The surface this binder covers on the protein component of bacterial ribonuclease P is a patch where a helix lies beside short strands and a loop. The binder is a nanobody of 121 residues, which reaches the patch with its CDR loops and part of its framework. All structures and effects on binding here are a model's reasonable guesses, not measurements.

Target sequence: MHNLKTDSDFSFKKENRIKSKNAFQIVYKTGRSVVDSMSVMYVLANDEKNIKIGFAVGKKMGNAVVRNRVKRLMREVFRHRRSELKDSIHIIWVARKKLIAADIYTYDRIFMRLAKRAGILK

Starting nanobody: QVQLQESGGGLVQAGGSLRLSCAASGRTSGIKLMGWFRQAPGTEREFVAAIIVESGSTYYADSVKGRFTISIDKAKNTVYLQMNSLKPEDTAVYYCAAVVRVGFDNPKIYWGQGTQVTVSS

Numbering is sequential along each chain, not by an antibody scheme. At the start, the binder's L33, F37 and F47 rest against the target's helix around I26, while CDR3 runs along the strand ending at the target's A45. Every mutation is in the binder, and each trial is compared with the baseline, the best design up to that point.

The first trial makes P107→S and I109→L, both in CDR3, and predicted binding is weaker than the baseline's. P107 sits against the target's G31 and R32, I109 against L44 and N46, and both form backbone hydrogen bonds with A45. The variant has no reliable pose, so its new contacts are unknown.

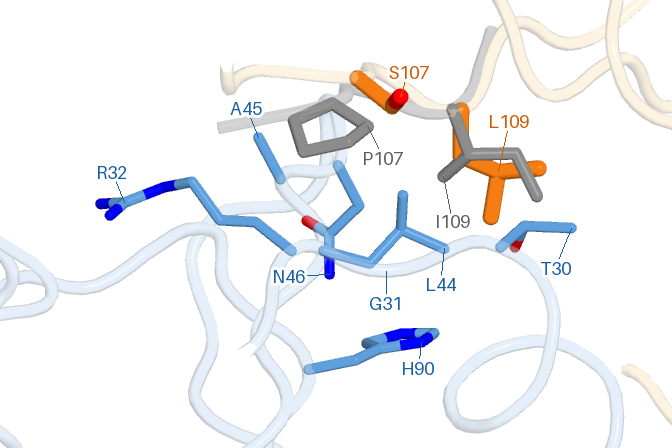
P107→S and I109→L near the target's G31, R32, L44 and A45, with old side chains gray, new ones orange and target residues blue. Only one of the repeated predictions is pictured each time, with dashes for its possible hydrogen bonds; some don't hold up in repeat predictions, and the text doesn't count them.

Next come P107→F and K108→L, which the calculations say strongly disfavor the complex. In the baseline, K108 lies along the target's A45 and N46 and forms a salt bridge with D47. Leucine cannot pair with that charge, and phenylalanine lacks the ring closure by which proline restrains the backbone. No dependable pose emerges.

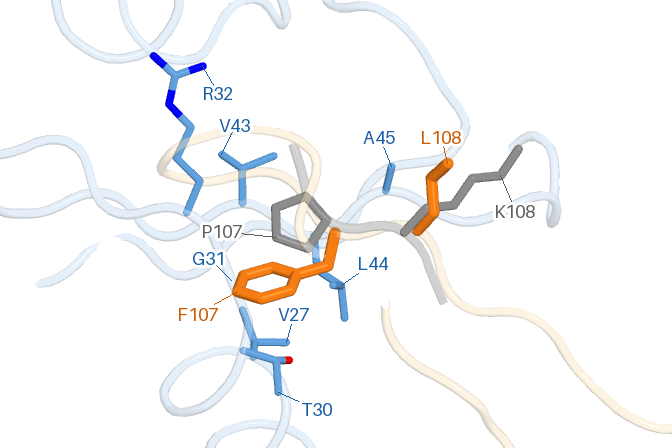
P107→F and K108→L, overlaid on the baseline's pose, near the target's G31, R32 and A45.

A variant with V99→L and P107→Y should bind much less tightly than the baseline. V99, in CDR3, nestles against the target's T30 and L44. Both replacements are larger and may crowd the interface, though the model cannot place the binder well enough to tell.

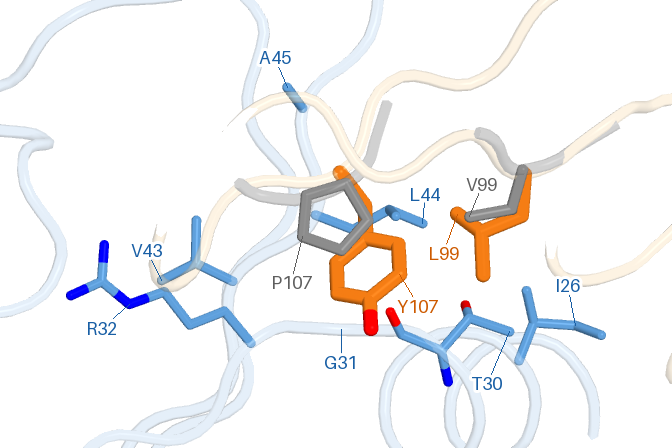
V99→L and P107→Y, overlaid on the baseline's pose, near the target's T30, R32 and L44.

With K32→T in CDR1 and K108→I, predicted binding is weaker. The binder's K32 only grazes the target's T30, so losing the salt bridge from K108 to D47 is the likelier cause. The pose is too uncertain to confirm it.

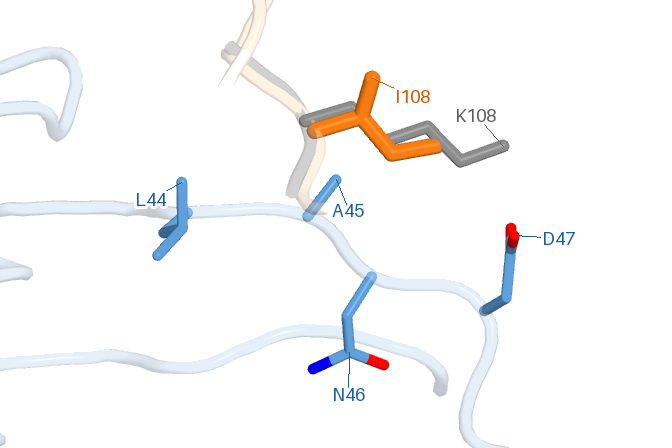
K108→I beside the target's A45, N46 and D47.

Y59→W in CDR2, together with K108→E, is computed to work heavily against the complex. Y59 leans on the target's K29, and the fate of the larger tryptophan is unclear because the pose is unresolved. Glutamate puts a negative charge where the target offers D47, plausibly turning attraction into repulsion.

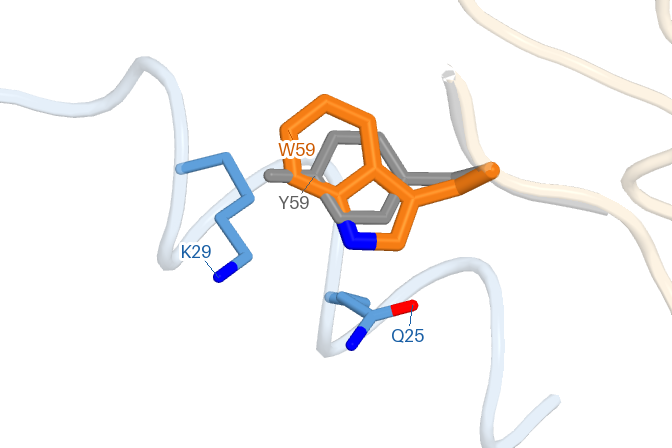
Y59→W, overlaid on the baseline's pose, near the target's Q25 and K29.

The variant carrying I109→L and Y110→F should bind about as well as the baseline, which stays unchanged. Leucine keeps the backbone hydrogen bond to the target's A45 but gives up the packing on L44 and N46. Position 110 makes no lasting contact either way. Since leucine is tolerated here, P107→S becomes the main suspect in the first trial.

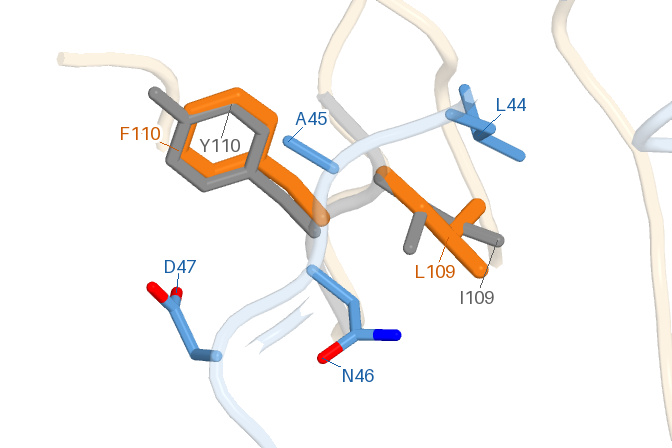
I109→L and Y110→F beside the target's L44, A45, N46 and D47.

For V99→T with P107→I, predicted binding is far weaker, and the binder finds no settled position. Threonine has valine's shape but brings a hydroxyl to the contact with the target's T30 and L44. Isoleucine is nonpolar, like proline, but cannot hold the backbone in the same way.

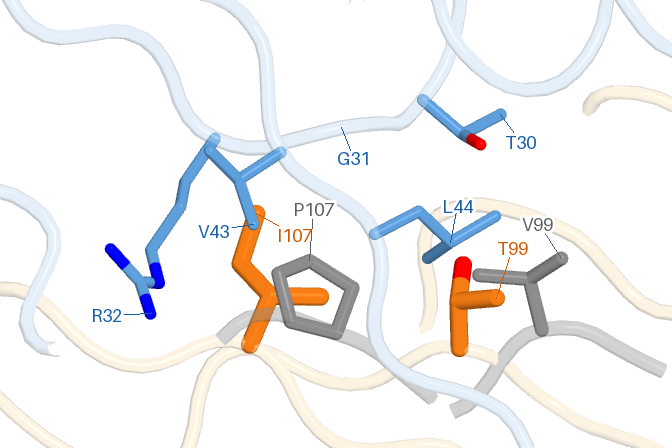
V99→T and P107→I near the target's T30, G31, R32 and L44.

The calculations indicate that V99→S with P107→T greatly disfavors the complex. These small polar residues replace the nonpolar ones facing the target's L44 and G31, and again no trustworthy pose results. Small replacements fare as poorly as bulky ones, so crowding alone is unlikely to be the explanation.

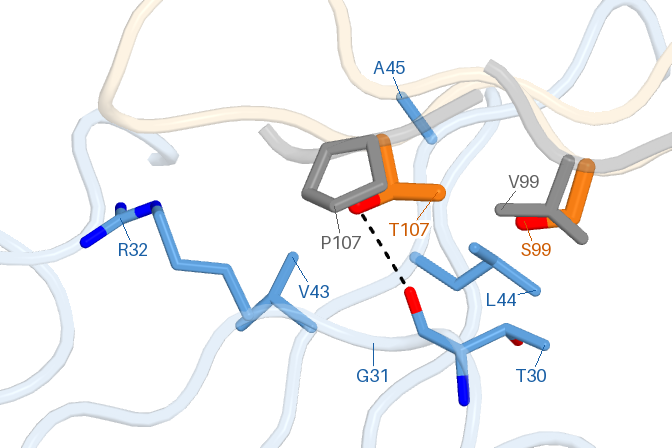
V99→S and P107→T near the target's T30, G31, L44 and A45.

With F104→N and I109→M, both in CDR3, the nanobody should bind more tightly, and this becomes the baseline. Position 104 only brushes the target's R32, before and after. Methionine keeps the backbone bond to A45 and trades packing on L44 and N46 for I26 on the helix, which its long, flexible side chain may be well suited to reach. The gain belongs to the pair, and comes even as the binder's E44 and Y59 lose their packing on the target's K19 and K29.

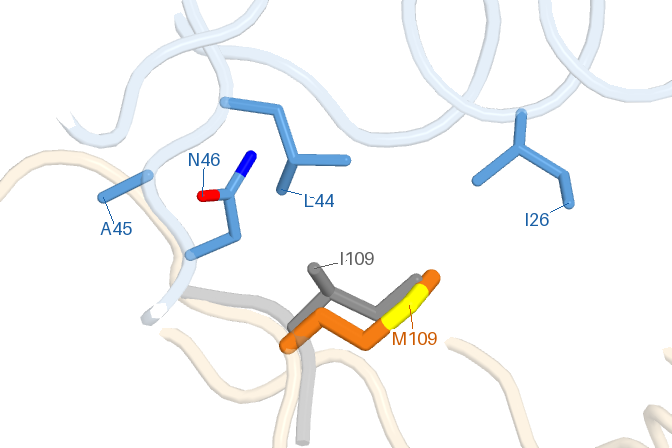
I109→M among the target's I26, L44, A45 and N46.

When P107→Y and M109→L are tried, predicted binding falls far below the new baseline's, with no credible pose. The methionine that reaches the target's I26 is gone, as is the proline against G31 and R32. Leucine at 109 was harmless in an earlier setting, so the proline probably matters more.

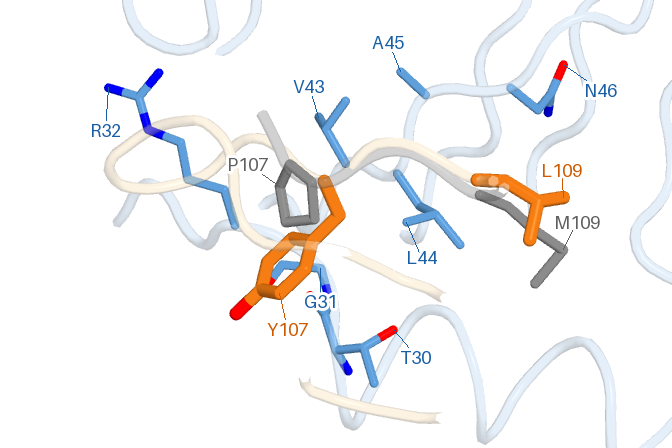
P107→Y and M109→L, overlaid on the baseline's pose, near the target's G31, R32, L44 and A45.

V53→W in CDR2 and N106→L in CDR3 are computed to favor the complex strongly, and both are carried forward. Neither residue at 53 keeps steady contact with the target. N106 touches the target's V43 and hydrogen bonds to the backbone of A118, whereas leucine gives up that bond and packs against R32, V43 and A45. The binder's N104 and D105 also gain backbone hydrogen bonds to R32. Filling this largely nonpolar spot is the likely source of the gain, though the tryptophan is not tested separately.

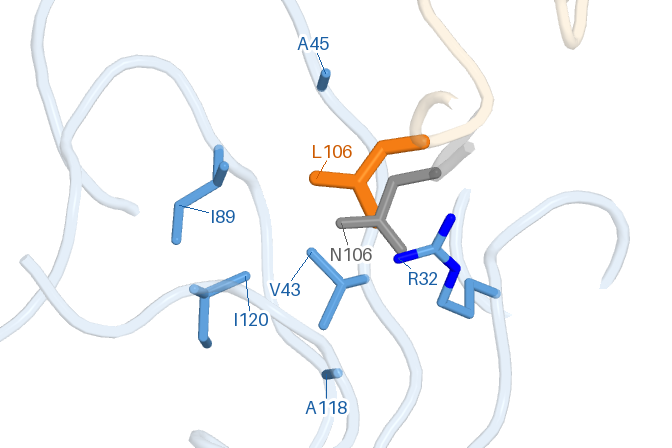
N106→L among the target's R32, V43, A45 and A118.

The variant with L33→Y in CDR1 and Y59→A should bind more tightly still, and it takes over as the baseline. L33 by now contacts only the target's T30, while tyrosine spans both I26 and T30, so its broad ring may cover the helix better. Alanine at 59 gives up only a faint touch on K29.

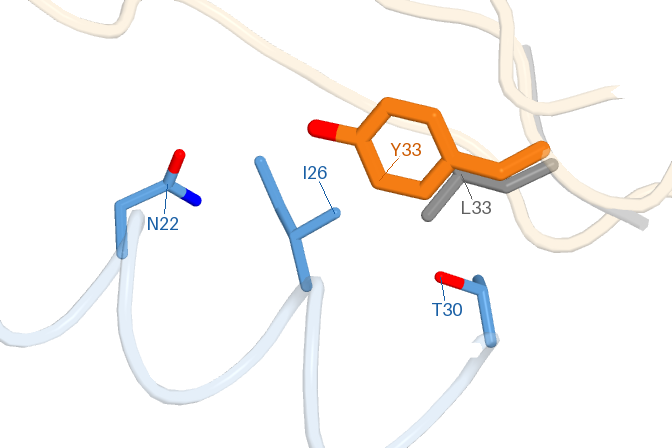
L33→Y against the target's N22, I26 and T30.

With D105→E and P107→L, both in CDR3, predicted binding is far weaker and the pose becomes unreliable. D105 has only marginal contact with the target's R32 in this baseline, and glutamate keeps its charge. That points once more to the loss of proline beside G31 and R32.

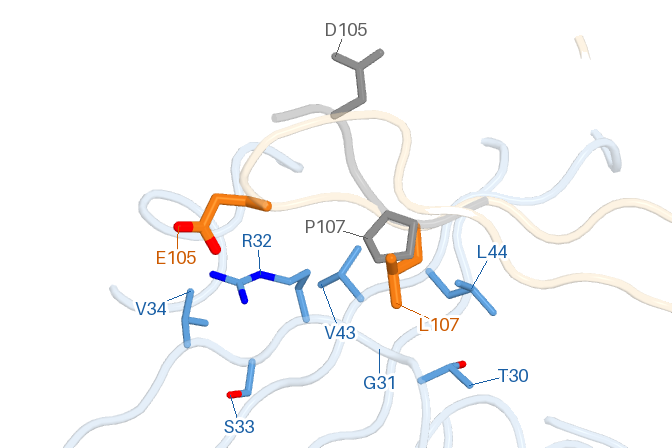
D105→E and P107→L near the target's G31, R32 and V43.

The calculations indicate that I52→D in CDR2, with K108→T, sharply disfavors the complex. I52 packs against the target's K29, but aspartate makes no stable contact despite its complementary charge. Threonine retains only A45, losing N46 and the salt bridge to D47. The binder's K32 and M109 also let go of the helix, although F47 picks up I26.

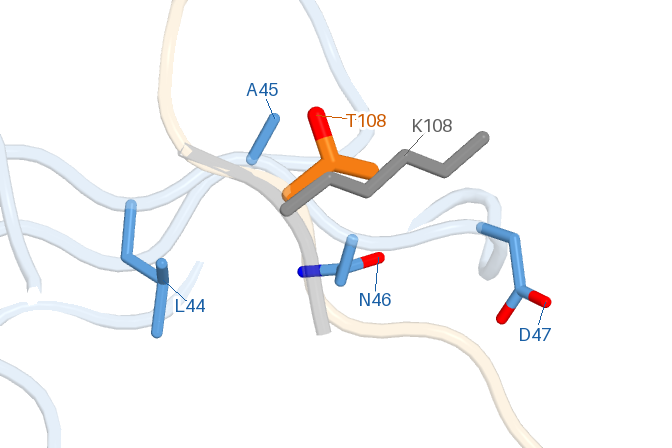
K108→T beside the target's A45, N46 and D47.

A nanobody with V99→P and L106→F should bind much less tightly. Proline may distort the backbone where valine meets the target's T30 and L44, and phenylalanine may be too large for leucine's place among R32, V43 and A45. Without a firm pose, both ideas remain guesses.

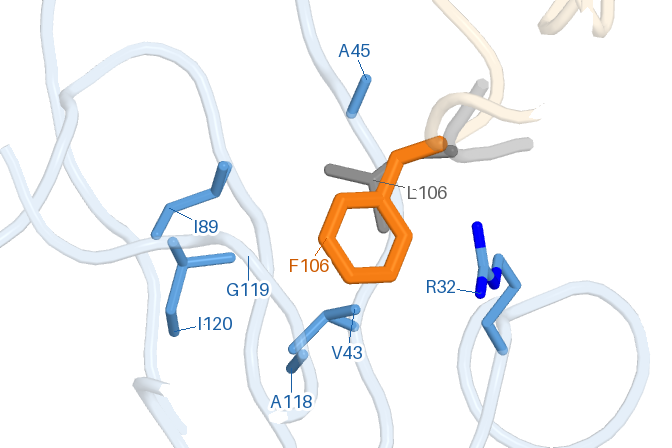
L106→F near the target's R32, V43, A45 and A118.

For Y33→T with L106→I, predicted binding is far weaker. Threonine hydrogen bonds to the target's T30 but loses I26, while isoleucine adds L44 to leucine's contacts. The whole binder shifts: its F37 and F47 move onto the target's F24, F47 leaves N22, and K32 and V99 come off T30. The new contacts apparently do not make up for the old fit.

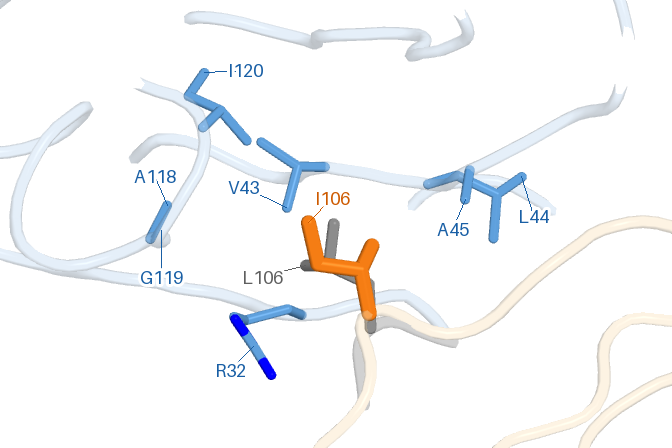
L106→I among the target's R32, V43, L44 and A45.

K108→L and M109→F are computed to disfavor the complex strongly. Leucine preserves the packing on the target's A45 and N46 but not the salt bridge to D47. Phenylalanine keeps I26 and the backbone bond to A45 and adds N46, while the neighboring P107 slips off R32. With so much packing retained, the missing charge is a plausible cause, though the bulkier ring may contribute.

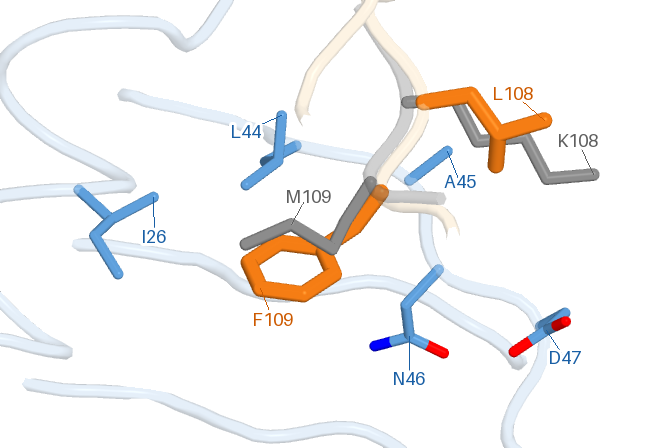
K108→L and M109→F near the target's I26, A45, N46 and D47.

The best design overall is the baseline reached with L33→Y and Y59→A, which also carries V53→W, F104→N, N106→L and I109→M. Its interface is confidently modelled, and it is predicted to bind far better than the starting nanobody.

Final nanobody: QVQLQESGGGLVQAGGSLRLSCAASGRTSGIKYMGWFRQAPGTEREFVAAIIWESGSTAYADSVKGRFTISIDKAKNTVYLQMNSLKPEDTAVYYCAAVVRVGNDLPKMYWGQGTQVTVSS

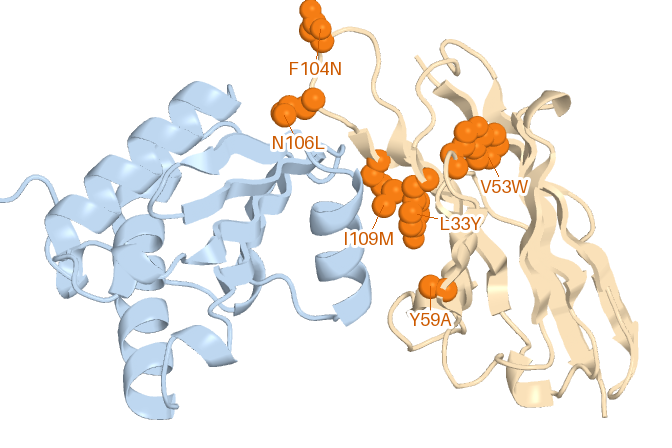
The whole final complex, with the target pale blue, the binder pale orange and side chains that differ from the start as orange spheres.

For this target, the predictions favor a CDR3 whose positions 107 and 109 form backbone hydrogen bonds with the target's A45. Around that anchor they favor leucine at 106 against R32, V43 and A45, proline at 107 against G31 and R32, and a positively charged lysine at 108 facing D47. On the helix they favor mostly nonpolar cover: tyrosine at 33 over I26 and T30, methionine at 109 reaching I26, valine at 99 between T30 and L44, and isoleucine at 52 on K29. Positions 59 and 110 appear more forgiving.

The changes to avoid are replacing P107 or V99, removing or reversing the charge at 108, and swapping L106 for isoleucine or phenylalanine. Every variant with one of these is predicted to bind more weakly, though each carries a second mutation, so the case is strongest where the pattern repeats most, at 107 and 108.